User: The starting design is a nanobody against a KfrA N-terminal DNA-binding domain-containing protein from Hymenobacter. How does it sit?

Target: MEQNTNEPTEFQQILQRLGTGNTVVRDTIALLAERGLKVSRSAMYQALDGRSNRRELIEAFLETAEAEFERRRQVRERAARLINNA

Nanobody: QVQLVESGGGVVQAGGSLRLSCAASGSLSGILAMAWYRQAPGNVRRLVAAIYIILGTINYEDSVRGRFTISRDNAENTVSLQMNSLKPEDTAIYYCNVRRLGGRRLRIASSWGQGTQVTVSS

Computed backbone of the complex, before any changes:
């Protein structure tokens, strides 16, 4: 049980907006690996919790999260177009 | 398909200020981020500042934090970089960058401006 988490961090708030079952942390790690940087889940959470100052991890996380939100938006728009053009 | 038009570069004395501007046009749906990068001679292109559109997060390179301010005009898809307290180390070609999620596979793609030279003399 976390004793000091009454206020979520900015990155915890992003994870909450993404919802249960999202794959963004996993996808961020995969992206970093493609760029030649192997990163554990523990190292990612340390950066997201502000316990390390690793800008490249945060940049990759923000990019991955932003892309997931935009992907969701585009899917909703495409579905709406199909309904309207049917 | 995104066109980027940069302006505002030039020569300035150390301690001075410049404001770079970049207007995006074309196929603008799916913009993820608007950013400035820079490349000094003999070095790789590096991020200076980025705005993530949905998240609203702004990320700065440590060496410019507190001196540079990135801002975005949502209505015109324009990103600006206010550069204060300029140092000779800030001399570089500055590039506007837009990242976009699009195409049939929903892949991330980058569009780049032509670059604008910033030269800071002592």
């Amino acid at each position: 049980m976390e004793q000091n988490t009454n206020e979520p961090t900015e990155f915890q708030q992003i994870l909450q907006r993404l919802g249960t079952g999202n794959t963004v942390v996993r996808d961020t790690i995969a992206l970093l690996a493609e760029r030649g940087l192997k990163v554990s889940r523990s190292a990612m959470y340390q950066a997201l919790d502000g316990r390390s100052n690793r800008r490249e991890l945060i940049e990759a996380f923000l990019e991955t999260a932003e892309a997931e939100f935009e992907r969701r938006r585009q899917v909703r728009e495409r579905a709406a177009r199909l309904i309207n053009n049917a | 398909q995104v066109q980027l038009v940069e302006s505002g570069g030039g020569v300035v004395q150390a301690g001075g200020s410049l404001r770079l501007s970049c207007a995006a046009s074309g196929s603008l749906s799916g913009i993820l981020a608007m950013a400035w990068y820079r490349q000094a001679p003999g070095n790789v292109r590096r991020l200076v500042a980025a705005i993530y559109i949905i998240l609203g997060t702004i990320n700065y390179e440590d060496s410019v934090r507190g001196r540079f301010t990135i801002s975005r005009d949502n209505a015109e898809n324009t990103v600006s970089l206010q550069m204060n307290s300029l140092k000779p180390e800030d001399t570089a070609i500055y590039y506007c960058n837009v990242r976009r999620l699009g195409g049939r596979r929903l892949r991330i793609a980058s569009s780049w401006g032509q670059g604008t030279q910033v030269t800071v003399s002592s």

Reply: It lies along an acidic target helix. From the binder's CDR2, Tyr52, Ile54 and Leu55 cover the target's Leu62, Glu66 and Phe69, with backbone hydrogen bonds to Glu66. CDR1 meets Glu70, CDR3 reaches Glu63 and Arg71, and the framework touches Arg55 and Glu59. Numbering is sequential along each chain, not by an antibody scheme. All structures and binding effects here are model predictions, untested by any assay.

User: What does the mutant G30R/T57F/G102R do, with an edit in each CDR?

Reply: It is superior by the score and becomes the running best. Phe57 trades threonine's hydrogen bond to the target's Glu10 for packing against Glu10 and Phe11, and keeps Leu62. Arg30 hydrogen-bonds to the target's Gln74 in place of glycine's backbone bond to Glu70, though it nears the like-charged Arg78. Arg102 makes no lasting contact. The ring plausibly suits that hydrophobic patch, but no edit can be credited alone.

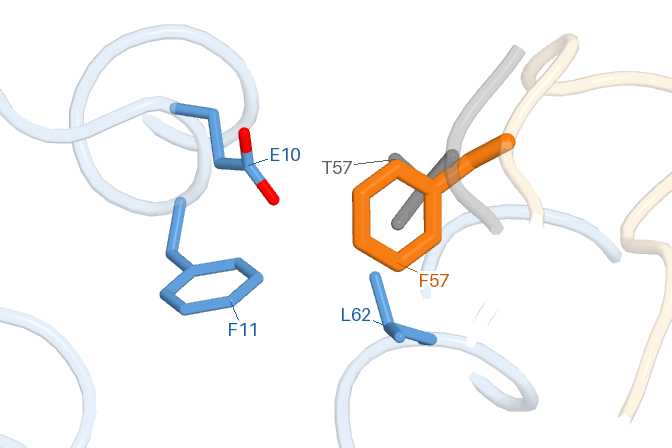
T57F beside Glu10, Phe11 and Leu62, with the old side chain gray, the new one orange and target residues blue. Only one of the repeated predictions is pictured each time, with dashes for its possible hydrogen bonds; the discussion ignores those that don't recur across predictions.

User: What about L32N in CDR1?

Reply: Predicted binding is weaker, so Leu32 stays. Leucine lies against the target's Glu66, Ala67 and Glu70, whereas asparagine reaches only Glu66. Its new hydrogen bond there apparently does not repay the lost packing.

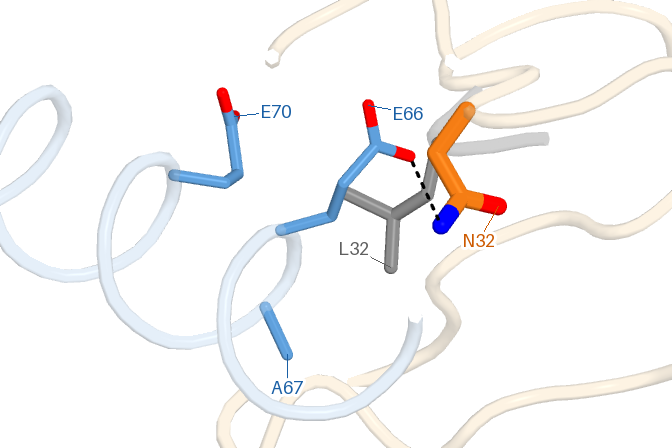
L32N with the target's Glu66, Ala67 and Glu70.

User: And L55Y in CDR2?

Reply: It is predicted to be severely damaging and is dropped. Leu55 nestles among the target's Ile14, Leu62, Glu66 and Phe69. The mutant has no reliable placement, but a larger, polar-tipped ring probably fits this mostly hydrophobic spot poorly.

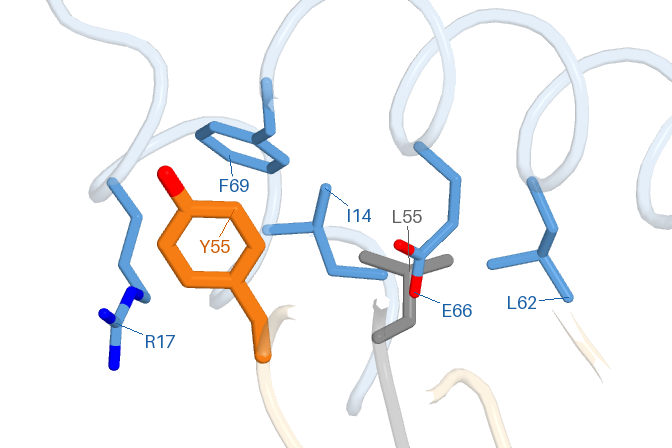
L55Y among the target's Ile14, Arg17, Leu62, Glu66 and Phe69.

User: How does L106V in CDR3 fare?

Reply: It is far inferior by the score, so leucine remains. Leu106 rests against the target's Arg71, Gln74 and Arg78. Valine may be too short for this position, though the mutant's pose is too uncertain to tell.

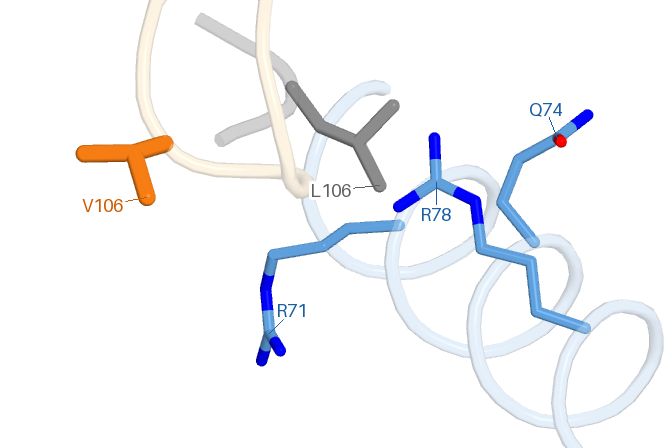
L106V, overlaid on the earlier pose, near the target's Arg71, Gln74 and Arg78.

User: What happens with I54L in CDR2?

Reply: Predicted binding is much weaker, and Ile54 is kept. It packs against the target's Glu66, Phe69 and Glu70 while its backbone bonds to Glu66. The leucine mutant cannot be placed confidently. Since the two are isomers, shape presumably matters here.

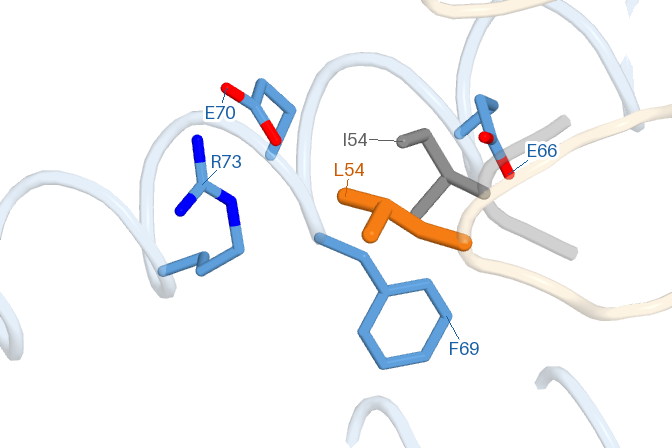
I54L beside the target's Glu66, Phe69, Glu70 and Arg73.

User: And L101F in CDR3?

Reply: It is predicted to be beneficial and joins the running best. Leucine touches only the target's Glu70, while phenylalanine spreads over Glu66, Ala67 and Glu70, suggesting that a broad ring covers the helix better. The binder's Leu55 also gains a backbone bond to Arg17 and packing on Ala65, although Arg30 and Leu32 lose some contact.

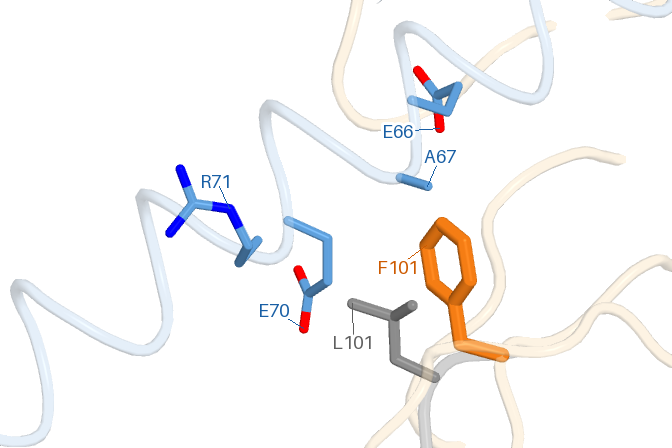
L101F with the target's Glu66, Ala67, Glu70 and Arg71.

User: What about R99Y/L106I/R107H, all in CDR3?

Reply: This mutant is superior by the score, and all its edits carry forward. Position 106 moves from the target's Glu70 and Arg71 to Glu63, Glu66 and Ala67. Tyr99 gives up arginine's salt bridge to Glu63, and neither it nor His107 holds a steady contact. The reseated loop may explain the gain, but the edits are not separated.

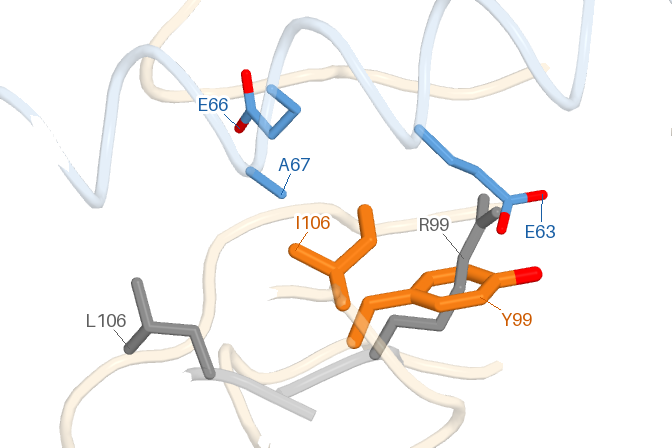
L106I and R99Y near the target's Glu63, Glu66 and Ala67, with the old binder overlaid on the new pose.

User: How does R105Y do, in the same loop?

Reply: It is predicted to be deleterious and is set aside. In the running best, Arg105 leans on the target's Leu31 and forms a salt bridge with Glu34. Tyrosine keeps the packing but has no charge to pair with Glu34, which is the likely cost.

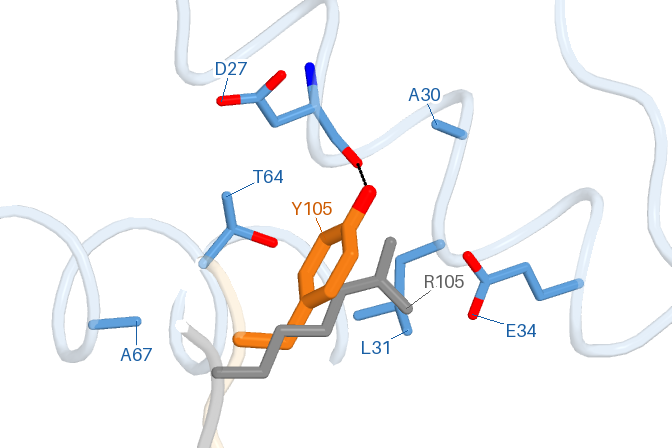
R105Y near the target's Asp27, Ala30, Leu31, Glu34, Thr64 and Ala67.

User: And F57S in CDR2?

Reply: Predicted binding is far weaker, so Phe57 stays. Its ring now covers the target's Glu10, Phe11, Ile14 and Leu62. The serine mutant has no dependable pose, and such a small polar side chain presumably leaves that patch bare.

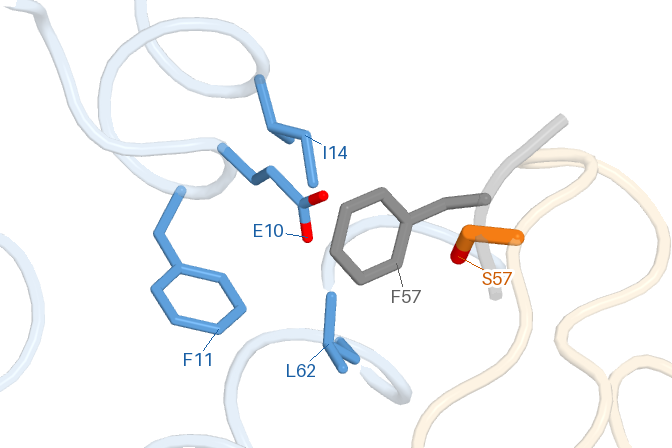
F57S with the target's Glu10, Phe11, Ile14 and Leu62.

User: What does R105S do in CDR3?

Reply: It is predicted to be strongly deleterious, and arginine is retained. Serine loses both Leu31 and Glu34 on the target and only grazes Arg71, while the binder's Phe57 and Ile106 also shed contacts. Set beside tyrosine, this suggests that reach and charge both count.

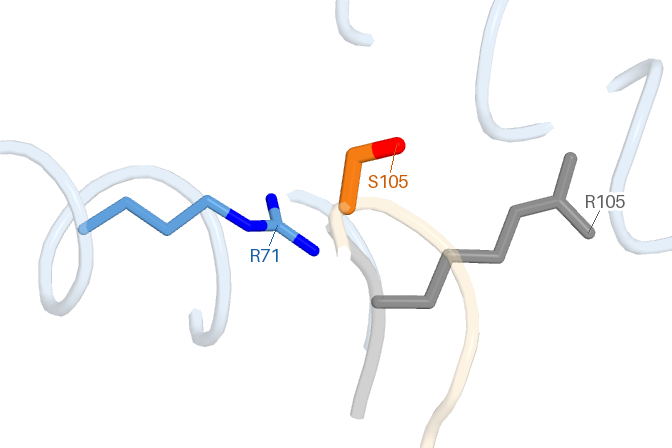
R105S near the target's Arg71, with the old binder overlaid on the new pose.

User: What about F57L in CDR2?

Reply: It is inferior by the score and is not kept. Leucine still touches the target's Glu10 and Leu62 but misses Phe11 and Ile14. Hydrophobicity seems to help, yet leucine lacks the ring's span.

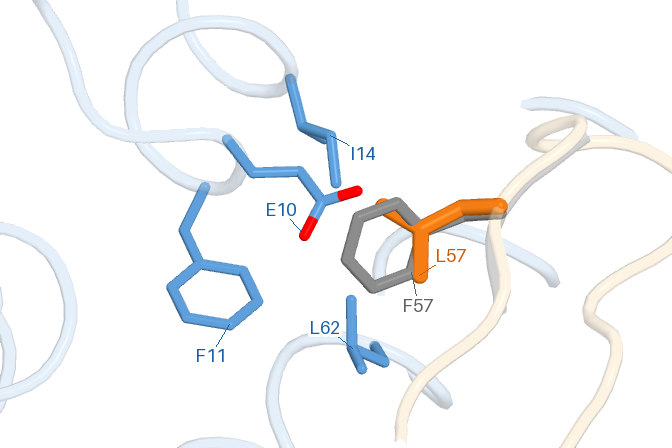
F57L beside the target's Glu10, Phe11, Ile14 and Leu62.

User: And F101I in CDR3?

Reply: Predicted binding is much weaker, leaving Phe101 in place. The ring by now stretches over the target's Ala67, Glu70, Arg71 and Gln74, and isoleucine retains only Ala67. Like the original leucine, it appears too small to cover this face.

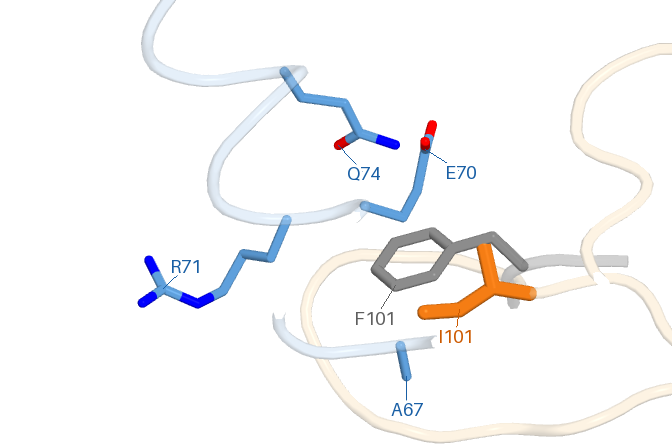
F101I with the target's Ala67, Glu70, Arg71 and Gln74.

User: How does R30N/I53V/F57T fare, across CDR1 and CDR2?

Reply: It is predicted to be highly damaging and is discarded. In the running best, Arg30 only brushes the target's Gln74, Ile53 bonds to Glu66 through its backbone, and Phe57 covers the patch around Phe11. The mutant has no trustworthy pose. Losing the ring is a plausible cause, given the serine and leucine results, but the other edits may contribute.

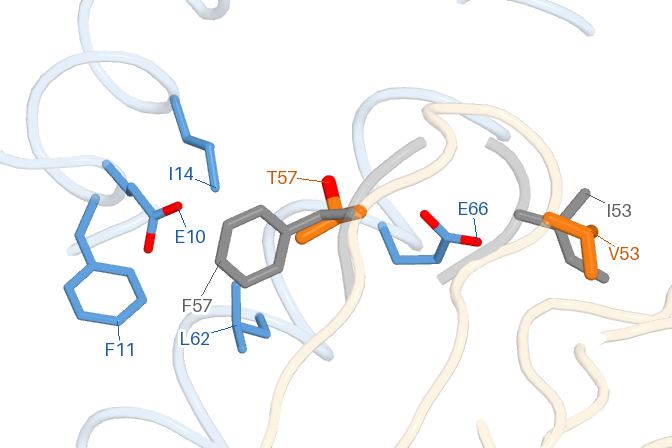
F57T and I53V, overlaid on the earlier pose, near the target's Glu10, Phe11, Ile14, Leu62 and Glu66.

User: What about N59S/G103R/H107R, across CDR2 and CDR3?

Reply: It is inferior by the score, so the running best stands. Asn59 packs against the target's Leu62, which the shorter serine hardly reaches, and the framework's Arg46 leaves the target's Arg55. Positions 103 and 107 lack stable contacts before and after. These small changes do not single out a cause.

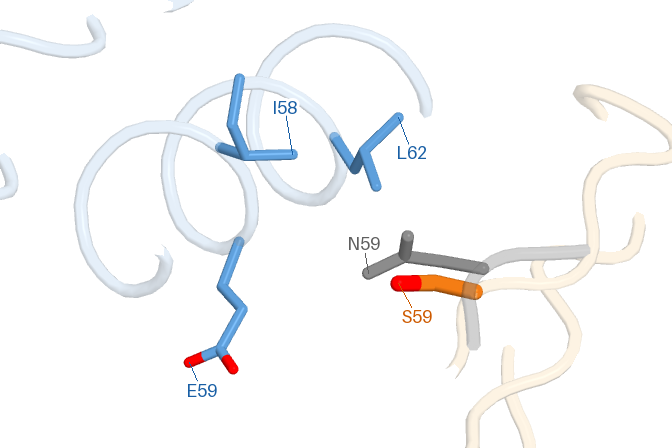
N59S beside the target's Ile58, Glu59 and Leu62.

User: And L32N in CDR1, on the present background?

Reply: Here it is predicted to be advantageous and enters the running best. Asparagine keeps leucine's packing on the target's Glu66 and Glu70 and donates hydrogen bonds to both. Earlier it reached only Glu66 and gave up Ala67, which leucine no longer touches. The intervening CDR3 edits seem to have changed its setting.

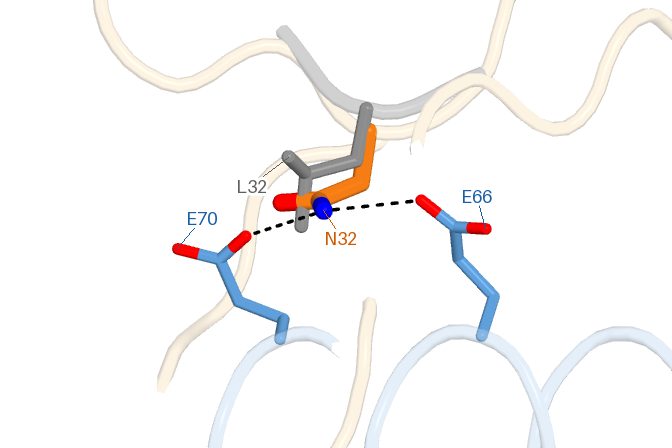
L32N with the target's Glu66 and Glu70.

User: What does I54K/F57Y/I106Y do, in CDR2 and CDR3?

Reply: Predicted binding is far weaker, and none of the edits is kept. Lys54 gains a salt bridge to the target's Glu70 and a backbone bond to Arg17, but leaves Phe69 and approaches the positive Arg73. Tyr57 hydrogen-bonds to Glu10 but loses Ile14. Tyr106 loses Glu66, and the binder's Asn32 loses its bond to that residue. The new polar contacts apparently fail to offset these losses, though the blame cannot be divided.

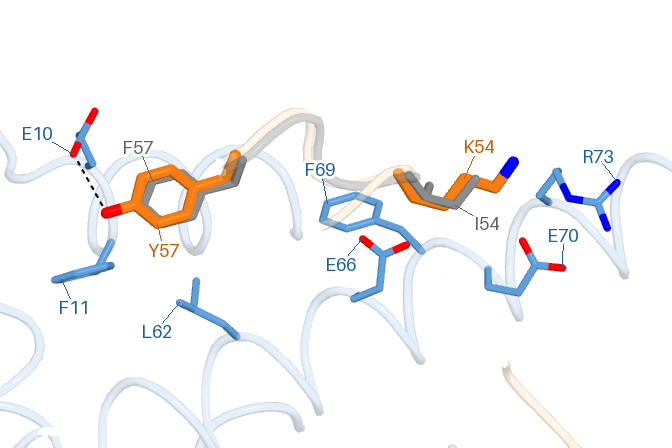
I54K and F57Y near the target's Glu10, Phe11, Leu62, Glu66, Phe69, Glu70 and Arg73.

User: Which design is best overall?

Reply: The one carrying G30R/L32N/T57F/R99Y/L101F/G102R/L106I/R107H. It is far superior to the start by the score, and its modelled interface is confident.

Its sequence: QVQLVESGGGVVQAGGSLRLSCAASGSLSRINAMAWYRQAPGNVRRLVAAIYIILGFINYEDSVRGRFTISRDNAENTVSLQMNSLKPEDTAIYYCNVYRFRGRRIHIASSWGQGTQVTVSS

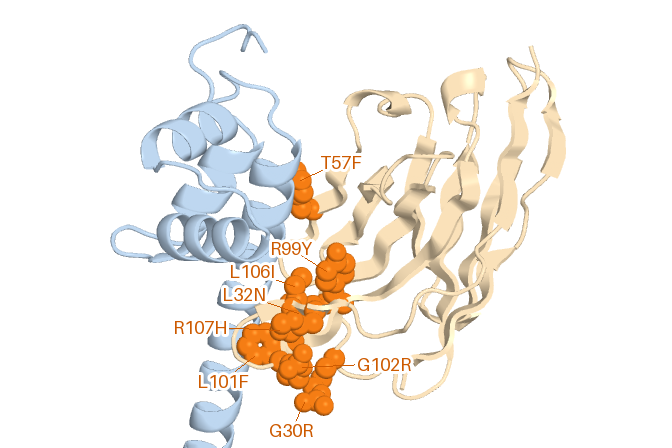
The whole final complex, with the target pale blue, the binder pale orange and side chains that differ from the start as orange spheres.

User: What does this target want from a binder?

Reply: The predictions favor close-fitting hydrophobic side chains over the target's Phe11, Ile14, Leu62 and Phe69, supplied by the binder's Ile54, Leu55 and Phe57 and flanked by Tyr52. CDR2 backbone bonds to Glu66 anchor this core. In CDR3, they favor a ring at 101 across Ala67 to Gln74, a long positive side chain at 105 for Leu31 and Glu34, and an aliphatic residue at 106, here isoleucine. Asparagine at 32 is favored when it can bond to both Glu66 and Glu70.

They disfavor smaller side chains at 57, 101, 105 and 106, a bulky polar ring at 55, and even leucine at 54. Although the surface is acidic, added charges and hydrogen bonds seem a poor trade when they cost packing.